# Shaping a nanobody interface against glutaredoxin

The target, a bacterial glutaredoxin: MRTLEIELFTSPGCPRCARLRTLVDAYAARARSGVHVCVVDVVAELDRAVELGVRATPALVVDGRLVLTGTPTPARLRSLLDERLGRSRGKRE

The starting nanobody: QVQLQESGGGLVQAGGSLRLSCAASGSDSKIPVMGWYRQAPGKLRELVAAITSDGSTRYADSVKGRFTISRDNAKNTVYLQMNSLKAEDTAVYYCNAFVRGPGGLIFYWGQGTQVTVSS

Predicted complex (target, then binder):
């Protein structure tokens, strides 16, 4: 079973990063399985951030592609991740 | 809005030295991270060196021992001293800054300065 790989690019002293982290953690908990979340310090992973086109923190990268920056509403985040989780599990896109 | 201005590029013979400078304007606070990236023709942009406001540094393996990054926090200016230059160092060098915005860091890039190392 494939796992949806979420990378949350953050920086120190970032209130919006903390809020997005909370939303993403809640999503992963409700999904129960098939979602992996990794928090990435943008300073520690500068090369990867630049390669992915990250222009601000927080940034959400899903399966190696930048999906959004900033902190969306919980409903928008759930919609974006649900769509991608369907692709990851091999269902119709 | 932050603007970055690079200087110090040019043509140099292998074994020579250059010093790049990048001044950031438009920020009245200390910039958390400044650095240098480079891009050679047909290659992806890669990190060369970065320096935090507290002086911590990071270097690409290919430049360790030859390049030195430093900064002047009062001027929001970053420097790259490049010694023992090789042909493979030929690239456009871009200054980069991570600046505090309302909710997190915002990345800024300079226009780039050409460094050409002749053999």
């Amino acid at each position: 079973m494939r796992t949806l790989e979420i990378e949350l690019f953050t920086s120190p002293g970032c209130p919006r990063c903390a809020r997005l982290r909370t939303l993403v953690d809640a999503y992963a908990a409700r999904a129960r399985s098939g979602v992996h979340v990794c928090v990435v310090d943008v300073v520690a992973e500068l090369d990867r951030a630049v390669e992915l086109g990250v222009r601000a923190t927080p940034a959400l990268v899903v399966d190696g592609r930048l999906v959004l920056t900033g902190t969306p509403t919980p409903a928008r985040l759930r919609s974006l991740l649900d769509e991608r989780l369907g692709r990851s599990r091999g269902k119709r896109e | 809005q932050v603007q970055l201005q690079e200087s110090g590029g040019g043509l140099v013979q292998a074994g020579g030295s250059l010093r790049l400078s990048c001044a950031a304007s438009g920020s009245d606070s200390k910039i958390p991270v400044m650095g240098w990236y480079r891009q050679a023709p047909g290659k992806l942009r890669e990190l060369v060196a970065a320096i935090t406001s507290d002086g911590s540094t990071r270097y690409a393996d290919s430049v360790k021992g030859r390049f030195t990054i430093s900064r002047d926090n009062a001027k929001n200016t970053v420097y790259l001293q490049m010694n023992s230059l090789k042909a493979e160092d030929t690239a456009v060098y871009y200054c980069n800054a991570f600046v505090r915005g309302p909710g997190g860091l915002i990345f800024y890039w300079g226009q780039g300065t050409q460094v050409t190392v002749s053999s």

The target site includes loop residues S11–C14, V42, V43 and V54–T57, and helical residues P15, R16, L46, D47, A49 and V50. Numbering runs sequentially along each chain rather than by an antibody scheme, and residues below are the nanobody's unless marked as the target's. All structures and outcomes are computed, with no confirmation by experiment.

Each mutant is made from the working design, the best so far. Initially that is the starting nanobody, which has no reliable placement on the target.

## CDR2 and the CDR3 backbone

A50Q/L105V alters CDR2 and CDR3, where neither old residue has assignable contacts. The predicted interface is less stable, so the starting design stays. The mutant also lacks a dependable pose, leaving no contacts to explain the decline.

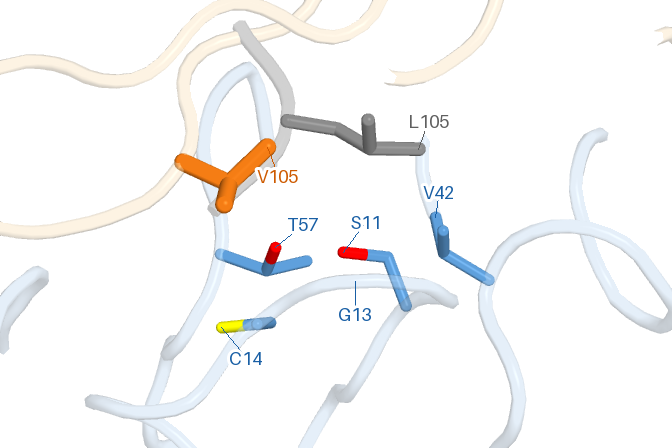
L105V near target S11, C14 and T57, with the old side chain gray, the new one orange and target residues blue. Only one of the repeated predictions is pictured each time, with dashes for its possible hydrogen bonds; some don't hold up in repeat predictions, and the text doesn't count them.

L105R/I106L replaces CDR3 neighbors, again without known partners. The pair is predicted to leave binding about as it is, and is not kept. Contacts do emerge: R105 hydrogen-bonds to target S11 and the backbone of target P12 and G13, rests against target C14, and pairs backbones with target T57. L106 grazes target R55 and A56. The cost of ordering a long, charged side chain may offset these bonds.

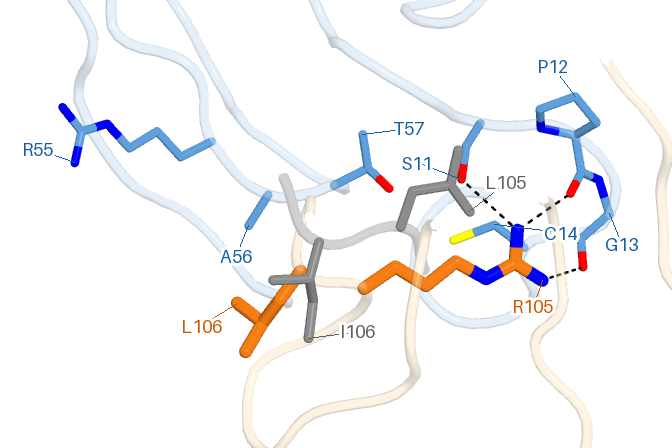
L105R/I106L beside target S11–C14 and R55–T57.

A50F/R58Y puts aromatic rings at CDR2 positions with no established contacts. The modelled grip neither tightens nor loosens appreciably. Placement remains uncertain, and the working design is unchanged.

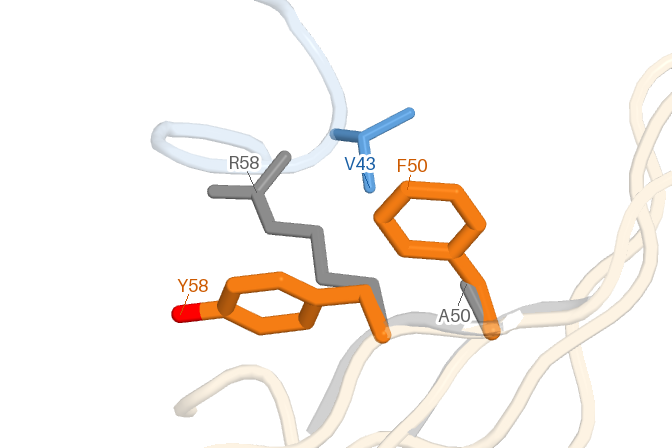
A50F/R58Y near target V43, with the old binder laid onto the new pose.

V99I/L105G changes CDR3 residues whose contacts are likewise undefined. The predicted interface is far more stable, and this becomes the working design. G105 hydrogen-bonds through its backbone to target T57, including that residue's backbone, while I99 makes no lasting contact. Glycine may let the loop settle close to the target, though I99 could help indirectly.

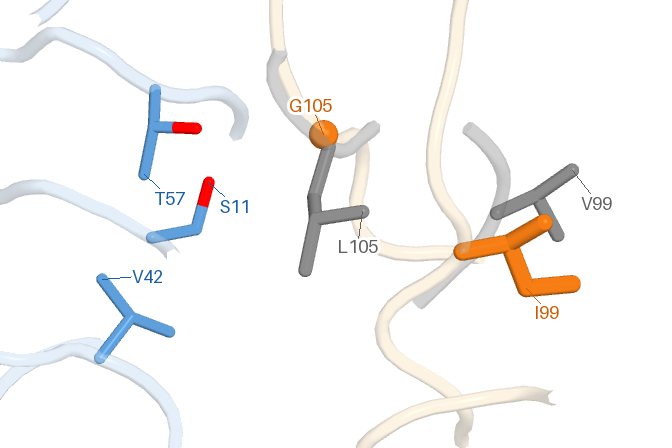
V99I/L105G with target S11, V42 and T57.

## CDR3 near target R16 and T57

In F98V/G103Y, the old phenylalanine lies against target S11, V42 and T57, and the glycine shares a backbone hydrogen bond with target R16. The substitutions greatly weaken predicted binding and are dropped. No reliable pose remains. Valine may underfill the ring's space, or tyrosine may crowd the loop.

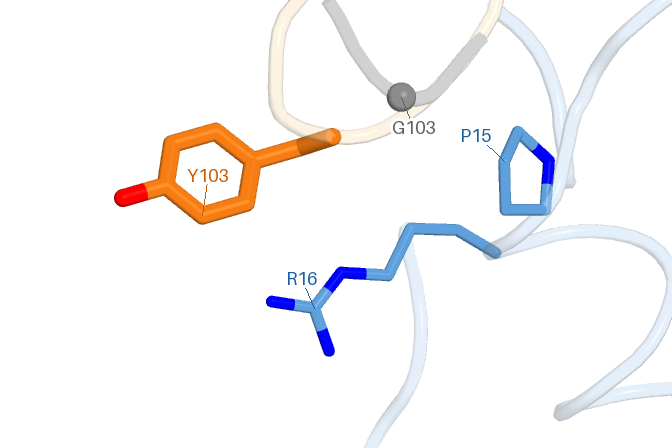
G103Y beside target P15 and R16.

G103E/G105S replaces the glycines whose backbones bond to target R16 and T57, respectively. The modelled grip loosens sharply, so both glycines stay. The mutant cannot be placed with confidence; serine may disfavor the loop's shape, but its effect cannot be separated from glutamate's.

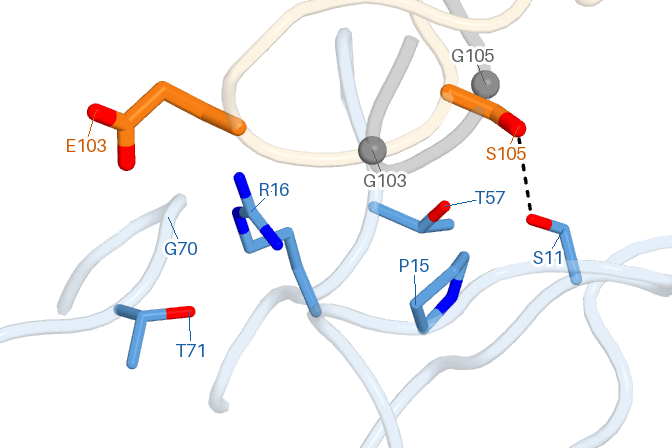
G103E/G105S with target S11, P15, R16 and T57.

G103D/I106A revisits the glycine bonded to target R16 and shortens an isoleucine that only brushes target R55 and A56. The computed interface is far more stable, and both substitutions carry forward. D103 keeps the backbone bond and adds packing and a salt bridge with target R16, while A106 nestles against target A56. Charge pairing and a closer fit plausibly contribute, in unknown shares.

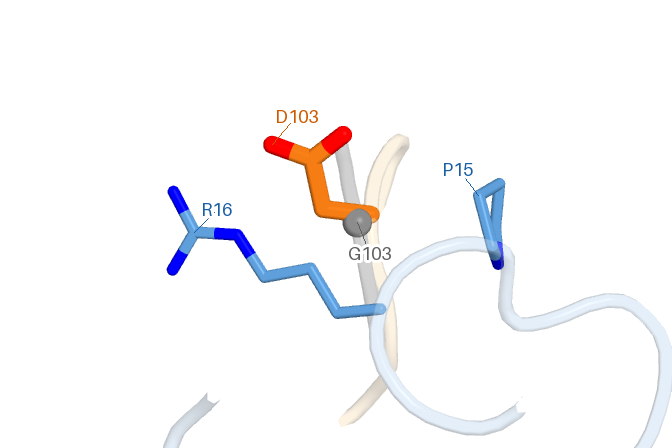
G103D next to target P15 and R16.

## The aromatic residues of CDR3

F98M/A106I replaces the ring against target S11, V42 and T57 and the alanine against target A56. Predicted binding weakens greatly, and the working design stands. The pose becomes uncertain. Because an earlier design docked with I106, suspicion falls on flexible methionine, although both substitutions may cost something.

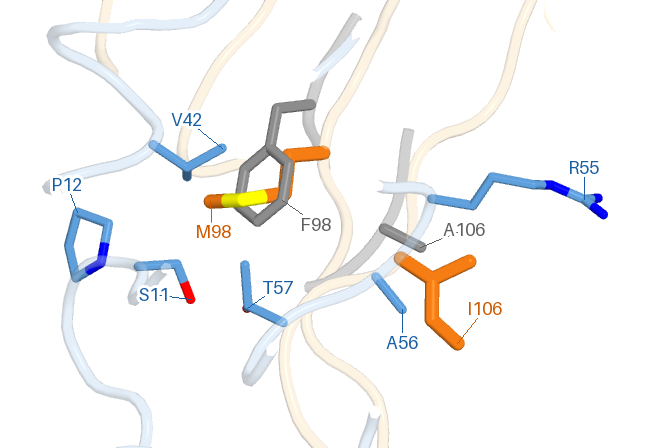
F98M/A106I among target S11, V42, A56 and T57.

G104K/F107T changes a glycine that skims target S11, C14 and T57, and a phenylalanine that sits against target L46, A49, V50, V54 and R55 and pairs backbones with that arginine. The modelled grip loosens severely, and the mutant is discarded. It has no trustworthy placement. Threonine probably covers this largely hydrophobic patch poorly, and lysine may be repelled by target R16.

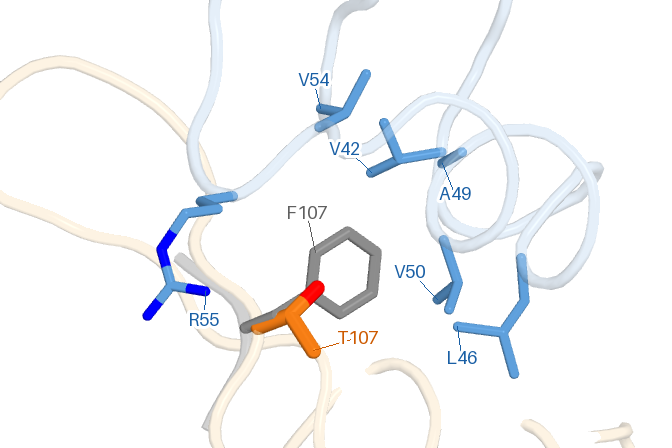
F107T laid onto the earlier design's pose, near target L46, V50, V54 and R55.

F98R/F107Y alters both rings, one facing target V42 and T57, the other the patch around target V50. The predicted interface is much less stable, and neither substitution is kept. Again no clear pose emerges. Burying a charge or an extra hydroxyl against nonpolar surface may be costly.

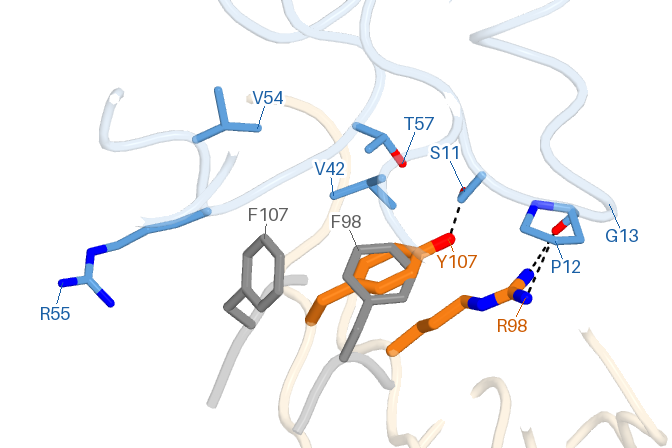
F98R/F107Y with target S11, V42, V54, R55 and T57.

R58E/G104S changes light contacts: R58 with target D47, and G104 with target S11, C14 and T57. Predicted binding is essentially unchanged, so the working design remains. E58 has no steady partner, and S104 merely brushes target C14, R16 and T57. Both positions seem peripheral enough to tolerate these side chains.

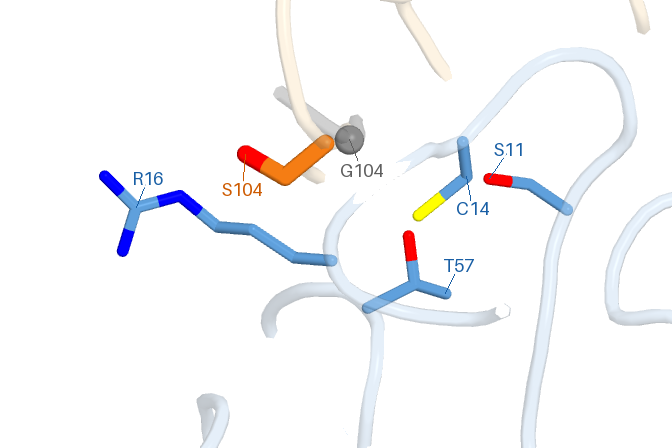
G104S near target S11, C14, R16 and T57.

F98W/F107I enlarges the ring against target S11, V42 and T57 and removes the one on the patch around target V50. The computed grip loosens, and both phenylalanines stay. W98 contacts target V42 and V54–T57, but I107 retains only its packing and backbone bond with target R55. R58 gains a salt bridge to target D47, while Y37 loses its hydrogen bond to that residue and D103 its backbone bond to target R16. Hydrophobicity alone seems insufficient, with shape mattering too.

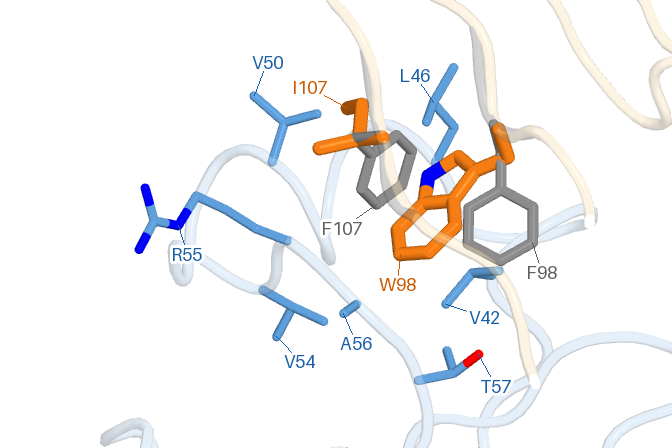
F98W/F107I among target V42, L46, V50 and V54–T57.

## CDR1 and its neighboring loops

In P32L/R100Q, the old proline rests on target V43, and the arginine just reaches target P12. The predicted interface is more stable, making this the working design. L32 spans target P12 and V43, and Q100 hydrogen-bonds to the backbone of target P12, though V33 loses its packing with target V43. Leucine's reach, the new bond or both may explain the gain.

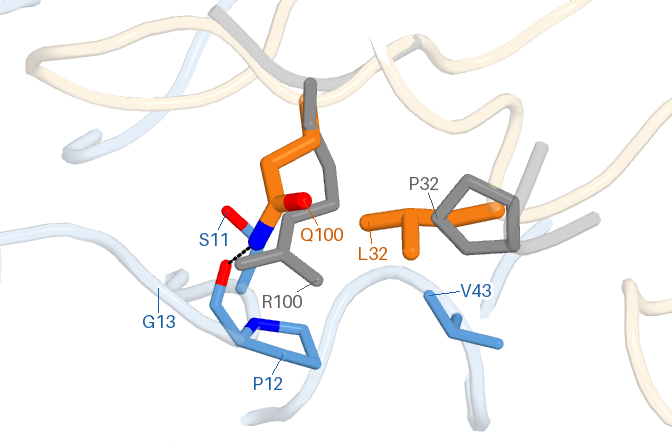
P32L/R100Q beside target S11, P12, G13 and V43.

K30I/G104N replaces a lysine with no persistent contact and a glycine lightly touching target C14 and T57. The pair is expected to leave binding much as it is, and is not adopted. I30 remains unengaged, while N104 hydrogen-bonds to the backbone of target T57. That bond may only repay the cost of shedding water.

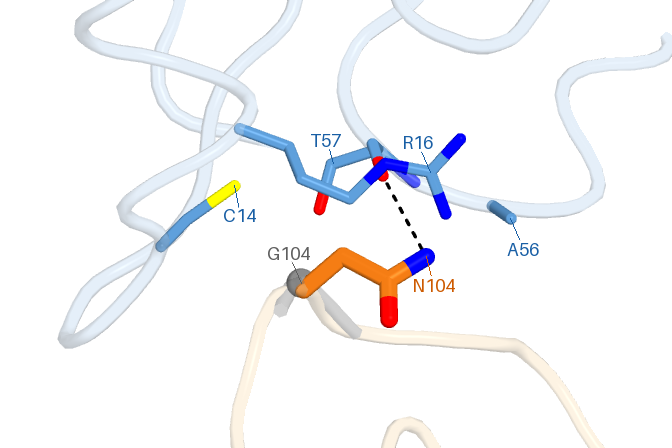
G104N with target C14, R16, A56 and T57.

L32S/T52N changes the leucine spanning target P12 and V43 and a CDR2 threonine grazing target V43. The modelled grip loosens, so the mutant is set aside. S32 and N52 each only skim target V43, and Q100 trades its bond to target P12 for bonds to target S11 and the backbone of target G13. Lost nonpolar packing at position 32 is a likely cause.

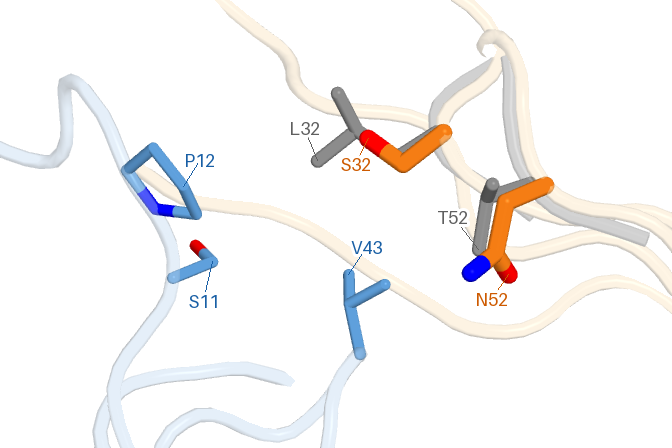
L32S/T52N near target S11, P12 and V43.

V33K/F107G replaces a valine against target L46 and the ring now contacting target V42, L46, A49, V50, V54 and R55. The predicted interface is far less stable, and the working design holds. K33 lies along target V43 and L46 and bonds to the former's backbone, while G107 keeps only the backbone bond to target R55. F98 gains target A56 but loses target S11, and L32 loses target P12. Uncovering the hydrophobic patch probably dominates, though lysine may contribute.

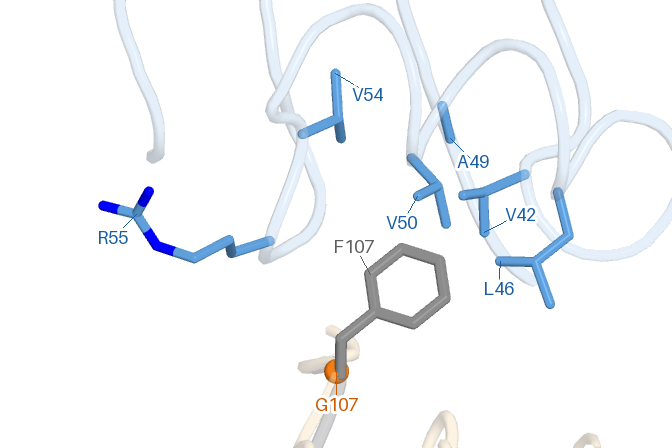
F107G with target V42, L46, A49, V50, V54 and R55.

## The whole interface

The best design overall carries P32L/V99I/R100Q/G103D/L105G/I106A. It has a confidently modelled interface and is predicted to bind far better than the start.

Its sequence: QVQLQESGGGLVQAGGSLRLSCAASGSDSKILVMGWYRQAPGKLRELVAAITSDGSTRYADSVKGRFTISRDNAKNTVYLQMNSLKAEDTAVYYCNAFIQGPDGGAFYWGQGTQVTVSS

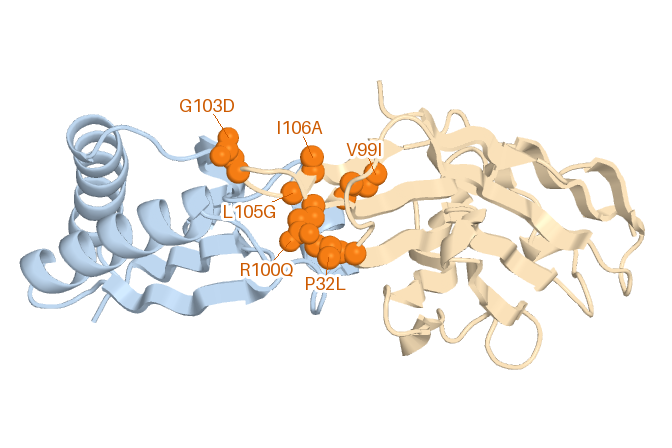
The final complex, with the target pale blue, the binder pale orange and side chains that differ from the start as orange spheres.

The predictions favor a CDR3 that combines aromatic packing with backbone hydrogen bonds, although paired substitutions make each residue's role an inference. Phenylalanine is preferred at 98, against target S11, V42 and T57, and at 107, on the hydrophobic patch around target V50. Between them, the favored residues are aspartate at 103 to meet target R16, glycine at 105 beside target T57 and alanine at 106 against target A56.

Around this core, the predictions favor a nonpolar leucine at 32 across target P12 and V43, and glutamine at 100 bonding to the target backbone. V33 covers target L46, while framework Y37, L47 and W109, never varied, meet the helix bearing target D47 and V50.

The predictions argue against replacing either phenylalanine, even with another aromatic, enlarging 105 or 106, or making 32 small and polar. Substitutions tried at 30, 58 and 104 bring no computed gain, even where they add a hydrogen bond.